Nanobody variants against a bacterial MmcQ/YjbR family DNA-binding protein

Target, a bacterial MmcQ/YjbR family DNA-binding protein: MAKAKRHTPRKTKAKRGVNYARVQEIARELPGVEDSTSYGTPALKVRGTLLARLKEDGETLVLKTTFTDRELLLGAAPDVFYLTDHYLKYPWILVRLPQIDESFLRELMAEAWQLSAPASLVKEREKG

Starting nanobody, numbered sequentially along the chain: EVQLVESGGGLVQAGGSLRLSCVASGITLMNNLIAWYRQPPGNERDWVATIRRTGTLYADSVKGRFTVSRDNAKNTLYLQMNSLEPEDTATYYCWDGQQKIWGQGTLVTVSS

A model of the two together, with the target as the first chain:
């Protein structure tokens, strides 16, 4: 049997999170980050290593993390972070960009950069 | 032993403000990912807000009205709740993601 129609979603057009253009601006503040593509969508790389990519929906960021941090984020902010079976074995987390605050994204981007950047670049930044 | 203790709940008129506290012992909150949840009467717990080192996140229903902050010297997390609505009535809990522990909760009742 077909399910009854859902109520009109309460999605307002007033965005409270960030869009990908803002993600790019934040990421470019980090050394060696450049715009690229991955699987046909926009991506961010540091010296050729993927640190983030935009999903086809234009609103979900796939972001490099650790398995430990992913577990924490999924538990602490389930409206913002999620995981699909595809990424279960890989250290990535899915971020709903309309739901994330810029201050939190900056912390996560810096950590993703540290995980993805060459060790020499990380050491250079720590000195500087 | 690790404990989280919430306080500051009470009865408040719609449109009013209230500040909740979550005091930790046995751990240092500064480095932990800490969240506020709430459980409306007869419902499941809903996520409200999260703080990491300095970054914060808010559920859409409270964005712009609630502010989470931390006082590291007092090992205390705060939830400032402004423009309260009857729908904000709930028992509020803090949760430490690293320790996977909950506080005992503090009741907030918003009357119309």
């Amino acid at each position: 049997m077909a399910k009854a129609k859902r109520h009109t979603p309460r999605k307002t057009k007033a965005k409270r999170g960030v869009n990908y253009a803002r993600v790019q601006e934040i990421a470019r503040e980090l050394p060696g980050v450049e715009d690229s593509t991955s699987y046909g969508t926009p991506a961010l790389k540091v010296r050729g290593t993927l640190l983030a990519r935009l999903k086809e929906d234009g609103e979900t960021l796939v972001l490099k993390t650790t398995f430990t941090d992913r577990e924490l984020l999924l538990g602490a902010a389930p409206d913002v972070f999620y995981l699909t079976d595809h990424y279960l074995k890989y250290p990535w987390i899915l971020v709903r960009l309309p739901q994330i605050d810029e201050s939190f994204l900056r912390e996560l981007m810096a950590e993703a950069w540290q995980l993805s950047a060459p060790a020499s670049l990380v050491k250079e930044r720590e000195k500087g | 032993e690790v404990q989280l203790v919430e306080s500051g709940g009470g009865l408040v008129q719609a449109g009013g403000s209230l500040r909740l506290s979550c005091v930790a012992s046995g751990i240092t909150l500064m480095n932990n990912l800490i969240a506020w949840y709430r459980q409306p009467p007869g419902n499941e717990r809903d996520w409200v807000a999260t703080i990491r080192r300095t970054g914060t996140l808010y559920a859409d229903s409270v964005k712009g009205r609630f502010t989470v902050s931390r006082d590291n010297a007092k090992n205390t997390l705060y939830l400032q709740m402004n423009s309260l609505e009857p729908e904000d009535t709930a028992t509020y809990y803090c949760w430490d993601g690293q320790q996977k522990i909950w506080g005992q909760g503090t009741l907030v009742t918003v009357s119309s």

All structures and binding outcomes here are computed, with scores of predicted interfaces standing in for measurement.

T56A+G97L is expected to reduce affinity sharply relative to the starting nanobody, the initial working design. Binder T56 in CDR2 hydrogen-bonds to target S103 through its backbone, and G97 in CDR3 only grazes target L72. The variant cannot be placed reliably on the target. Leucine may crowd L72, but the two mutations are not separated.

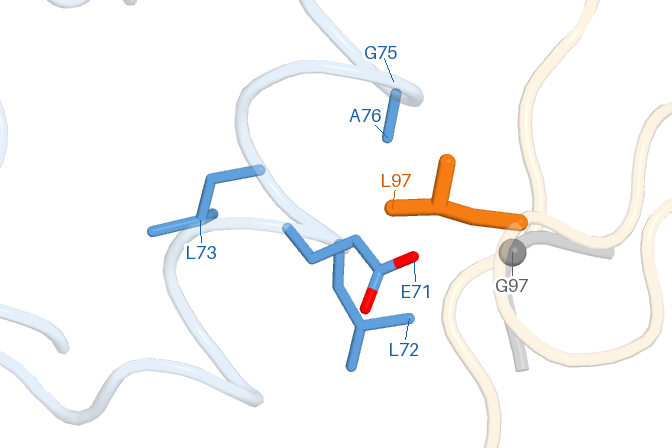
G97L near target E71, L72 and A76, with the old side chain gray, the new one orange and target residues blue. Here and below, any dashes link polar atoms that lie close in one sampled model; the text goes by what most predictions agree on, which may be fewer bonds.

T56D is far inferior by the score. No dependable binding mode emerges, although aspartate retains the backbone that bonds to target S103. Its negative charge may be unwelcome near target D101.

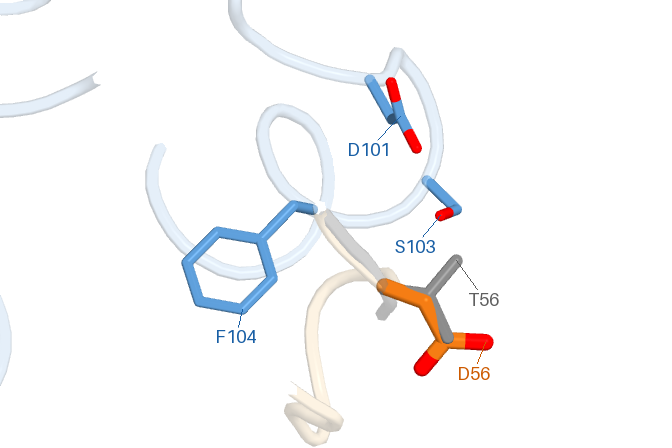
T56D with target D101, S103 and F104.

T50Y+T56I is expected to hurt badly. Binder T50 in CDR2 hydrogen-bonds to the backbone of target A76, and a long aromatic side chain is unlikely to reproduce that close fit. The model finds no credible complex, and I56 may share responsibility.

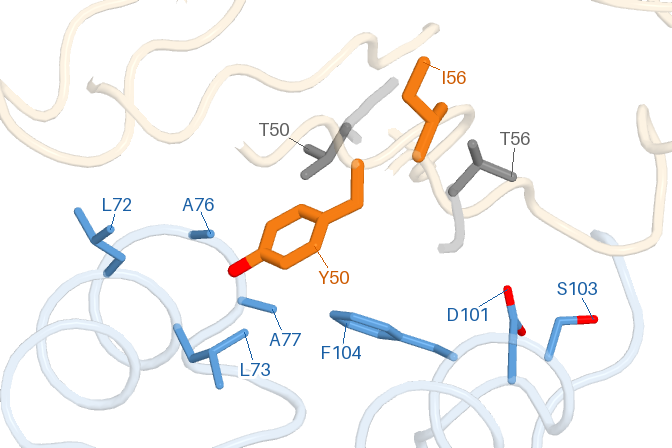
T50Y+T56I with target A76, A77, S103 and F104.

R53N+Y58W leaves predicted affinity about the same. In CDR2, N53 is as marginal a neighbor of target E107 as R53 is, while W58 turns a faint contact with target D101 into a backbone hydrogen bond. That bond brings no net gain, and the working design is unchanged.

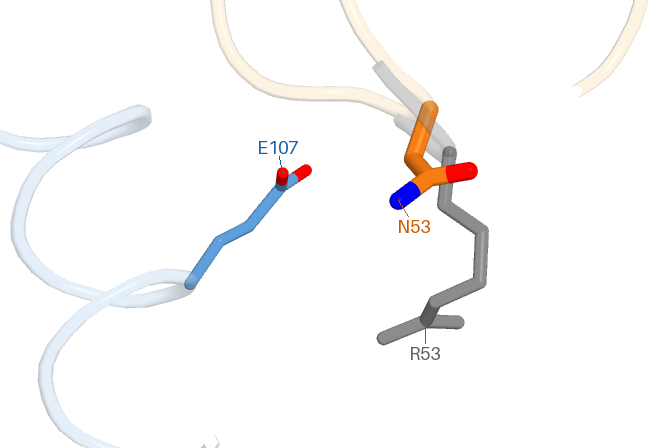
R53N beside target E107.

L33M+G97D is expected to reduce affinity greatly. Binder L33 in CDR1 lies against target L72, L73 and A76, a nonpolar patch on a helix. Methionine keeps that character, whereas aspartate brings charge to the patch and is chemically the likelier culprit. With the variant's placement uncertain, neither effect can be seen directly.

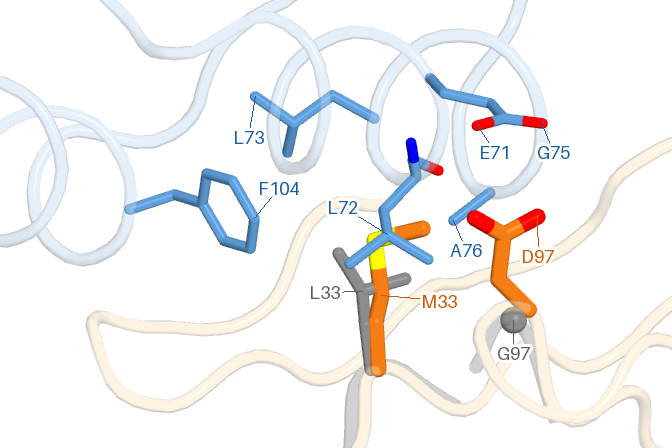
L33M+G97D with target E71, L72, L73 and A76.

L57Y scores as far inferior. Binder L57 in CDR2 nestles among target F81, I100, D101 and F104, a mostly hydrophobic pocket. The tyrosine variant has no reliable docked position, perhaps because a rigid ring and its hydroxyl do not fit there.

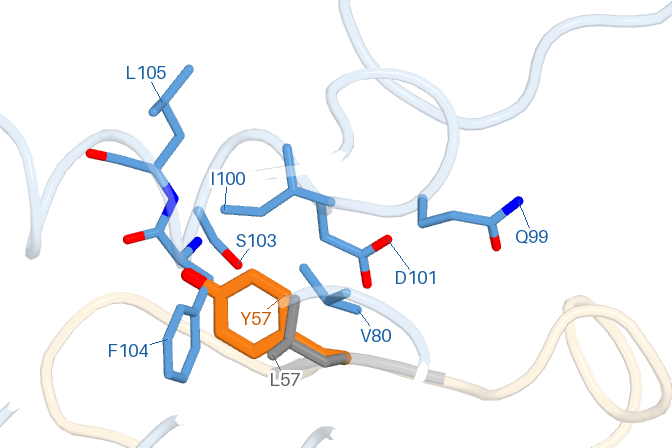
L57Y with target V80, I100, D101 and F104.

L33S+R52K is expected to hurt considerably, and the complex is no longer modelled with confidence. Serine removes most of the nonpolar surface facing target L72 and L73. Binder R52 in CDR2 forms salt bridges with target D69 and E111 and rests on F104; lysine keeps the charge but lacks the flat, branched group suited to these combined roles. Either loss could matter.

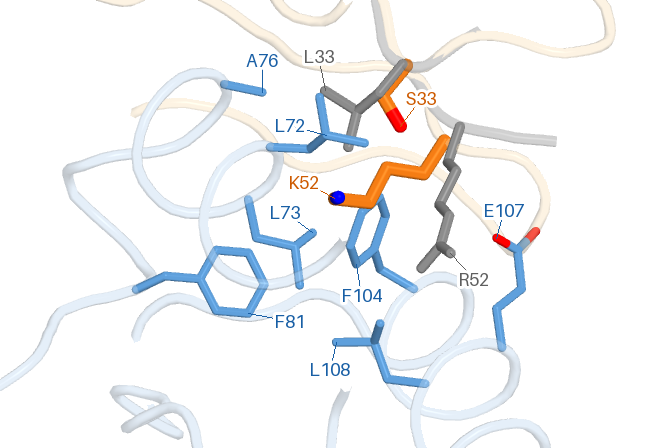
L33S+R52K with target L72, L73, F104 and E107.

G97D alone is expected to reduce affinity severely. The light glycine contact with target L72 gives way to an unresolved binding mode, plausibly because a carboxylate sits poorly beside that leucine and the acidic target E71. This mutation is enough to account for the L33M+G97D result.

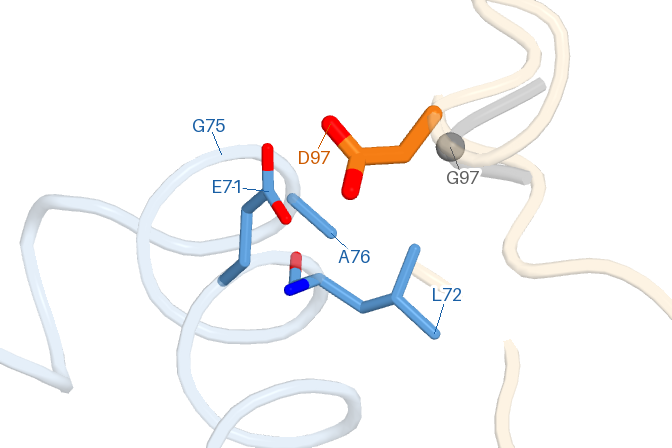
G97D with target E71, L72, G75 and A76.

A35I is inferior by the score. Binder A35 in CDR1 scarcely reaches target A76, whereas isoleucine presses against it, and binder W95 gains contact with target L72. The added contacts do not explain the decline, though the larger side chain may strain a close fit.

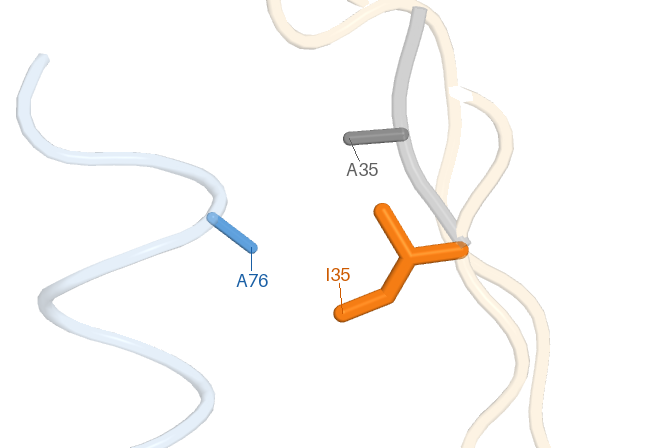
A35I beside target A76.

L57F+Y58W is expected to hurt greatly and yields no trustworthy complex. Y58W is tolerated alongside R53N, so suspicion falls on binder F57. Phenylalanine has no hydroxyl, which suggests that the ring itself is the obstacle in the pocket around target F81 and F104.

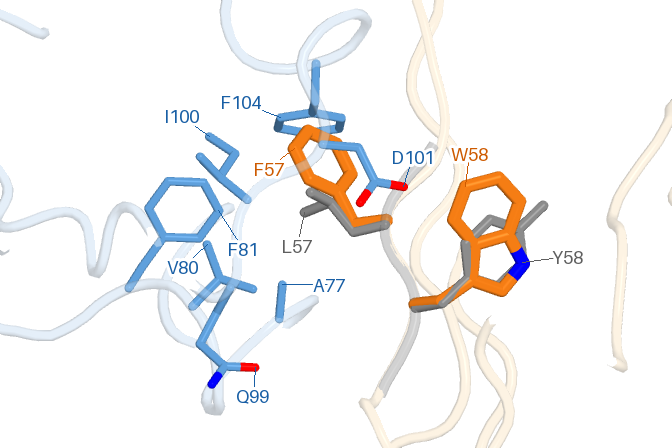
L57F+Y58W with target F81, I100, D101 and F104.

Q98Y+Q99T is far inferior by the score. In CDR3, binder Q98 leans on target L72, while Q99 makes no consistent contact. Tyrosine therefore seems the more probable source of disruption, but the variant's position is too uncertain to confirm this.

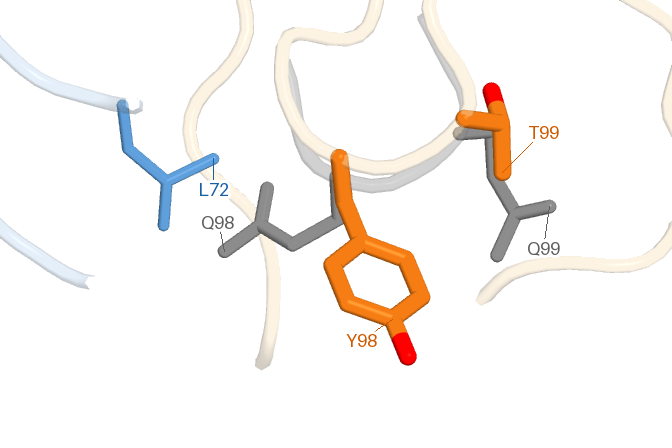
Q98Y+Q99T near target L72.

L57T is expected to reduce affinity. The nanobody adopts a different orientation, in which T57 merely brushes target A76 and has none of leucine's pocket contacts. Threonine is probably too short and polar to anchor CDR2 there.

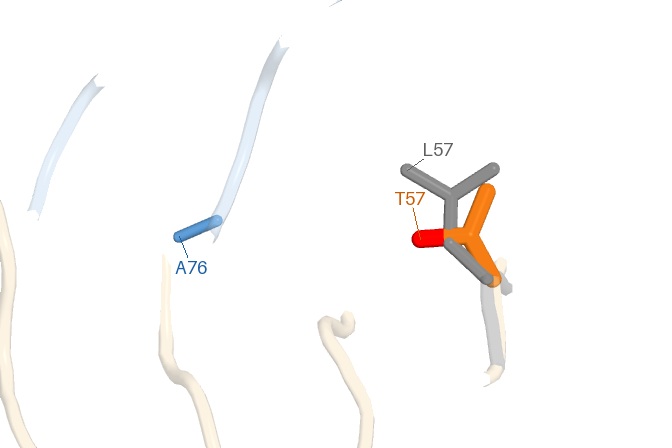
L57T with target A76.

L33M+L57M is roughly equivalent by the score. Binder M33 keeps the contacts with target L72, L73 and A76. M57 retains leucine's pocket partners and also reaches target A77 and V80, while binder R53 gains a salt bridge with target E107. Flexible nonpolar chains appear acceptable at both sites, but neither mutation is carried forward.

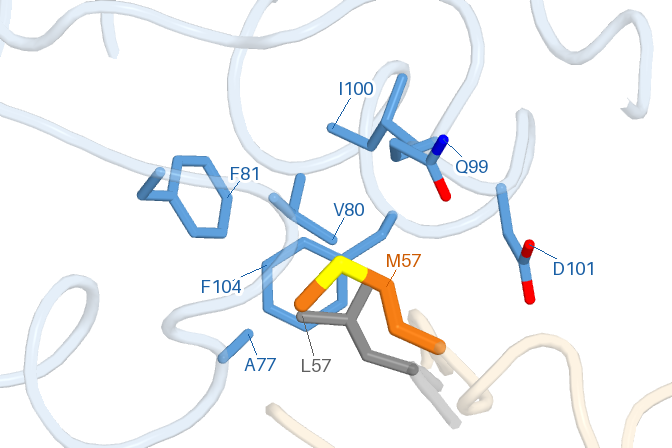
L57M with target V80, F81, I100 and F104.

L33V+Q98H is expected to enhance affinity and becomes the working design. The shorter V33 gives up leucine's packing and only grazes target A76, while H98 maintains contact with target L72. Binder A35 now rests on A76, and T56 loses its bond to target S103. A smaller residue at 33 may let the nanobody settle differently against the helix, but neither mutation can be credited alone.

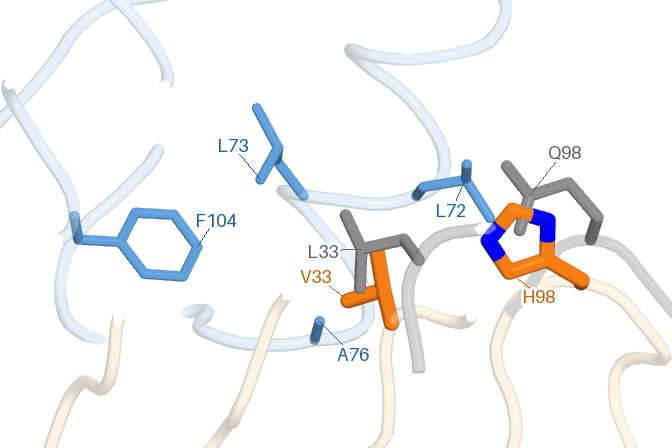
L33V+Q98H with target L72, L73 and A76.

G97A+Q99T is superior by the score, and both mutations join the working design. Binder A97 sits against target L72, which glycine hardly reaches, while T99 has no lasting target contact. The alanine methyl is the plausible contributor, adding nonpolar contact without leucine's bulk or aspartate's charge, although it is not tested alone.

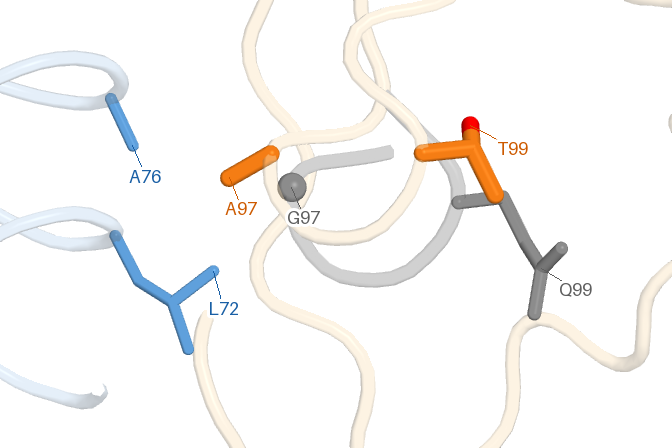
G97A+Q99T with target L72 and A76.

T54Y+A97Y is expected to hurt substantially. Binder T54 in CDR2 hydrogen-bonds to target E107, and A97 fits against target L72. Large rings could upset either arrangement, and no convincing complex is predicted.

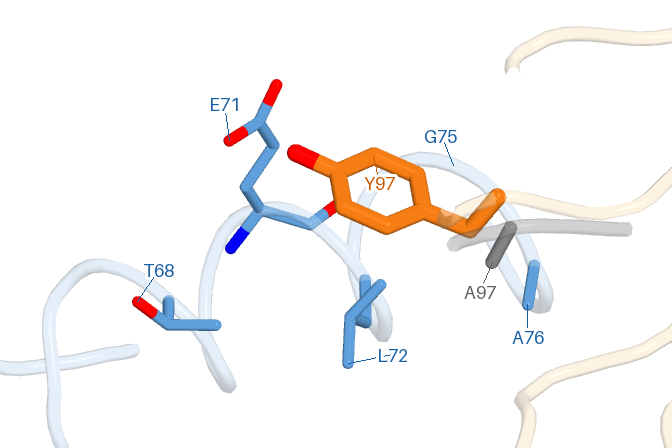
A97Y with target T68, E71, L72 and A76.

G55L is expected to enhance affinity greatly and is carried forward. In the working design, binder G55 in CDR2 only skims target F104 and E107. Leucine lies across target S103, F104 and E107, and binder R53 gains a salt bridge with E107. The gain from this single mutation probably comes from covering exposed helix surface and extending the hydrophobic cluster around F104.

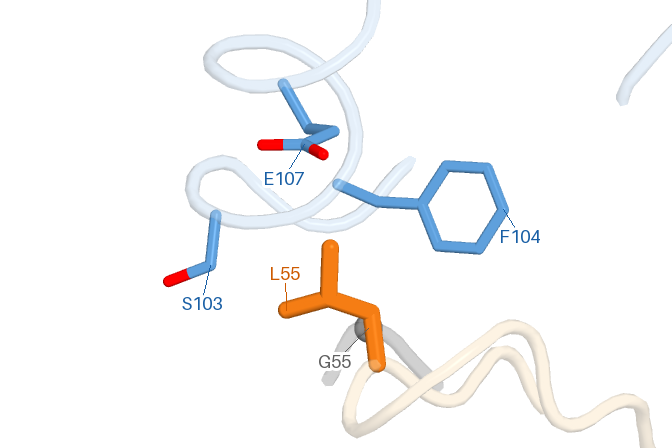
G55L with target S103, F104 and E107.

R53T+W95S is far inferior by the score. Binder R53 now pairs with target E107 and E111, and W95 in CDR3 covers target G75 and A76. The small polar replacements remove both a positive charge and a broad packing surface, and the binding mode becomes indeterminate. The earlier tolerance of R53N may not apply, since R53 has no salt bridges in that design.

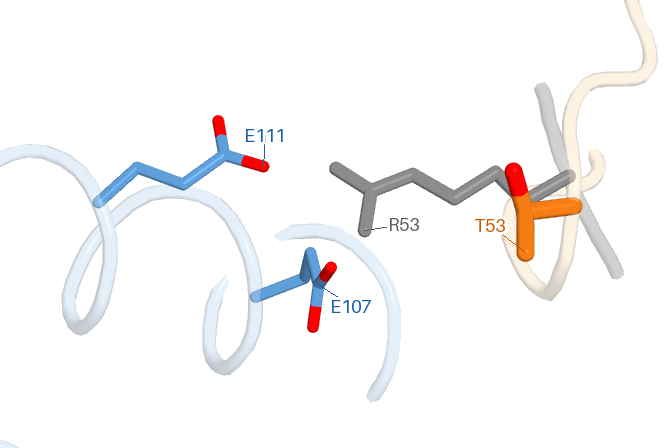
R53T with target E107 and E111.

R52M+A97Y is expected to reduce affinity steeply. Methionine might preserve binder R52's contact with target F104, but it cannot form the salt bridge with E111. Tyrosine again replaces the compact alanine beside target L72. Both A97Y variants lack a reliable placement, which casts suspicion on that mutation without isolating it.

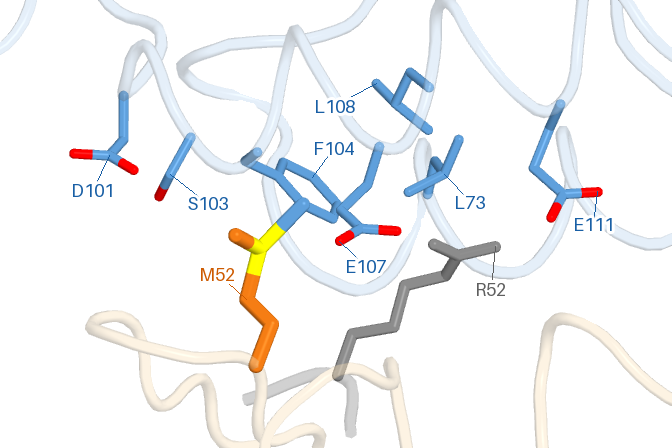
R52M with target F104, E107, L108 and E111.

The best design carries L33V+G55L+G97A+Q98H+Q99T. It is far superior to the start by the score, and its interface is predicted with confidence.

Final nanobody: EVQLVESGGGLVQAGGSLRLSCVASGITLMNNVIAWYRQPPGNERDWVATIRRTLTLYADSVKGRFTVSRDNAKNTLYLQMNSLEPEDTATYYCWDAHTKIWGQGTLVTVSS

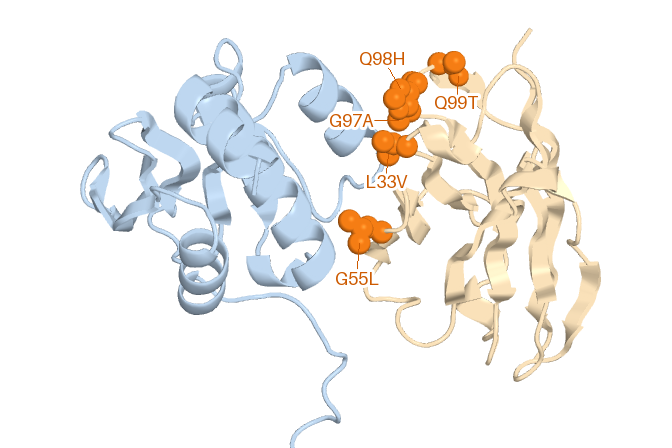
The final complex, with the target pale blue, the binder pale orange and side chains that differ from the start as orange spheres.

The predictions favor a binder that covers two nonpolar regions of this target. Around target F81, I100 and F104, binder position 57 suits leucine or methionine, and leucine at 55 adds coverage of F104 and its helix, giving the largest predicted gain. Along target L72, G75 and A76, the preferred set is valine at 33, alanine at 35 and 97, tryptophan at 95 and histidine at 98. Binder Y37, W47 and T50 hydrogen-bond to the target backbone at G75 and A76, and W47 also covers the following loop; Y37 and W47 are never varied.

Complementary charges surround these regions in the final model. Binder R52 and R53 engage target E111, R53 also engages E107, and binder K100 and D60 pair with target E71 and R16, respectively. The predictions argue against aromatic rings or threonine at binder position 57, aspartate at 56 or 97, and isoleucine at 35. Less certainly, because the mutations come in pairs, they also disfavor tyrosine at 50, 97 or 98 and the loss of R52 or W95.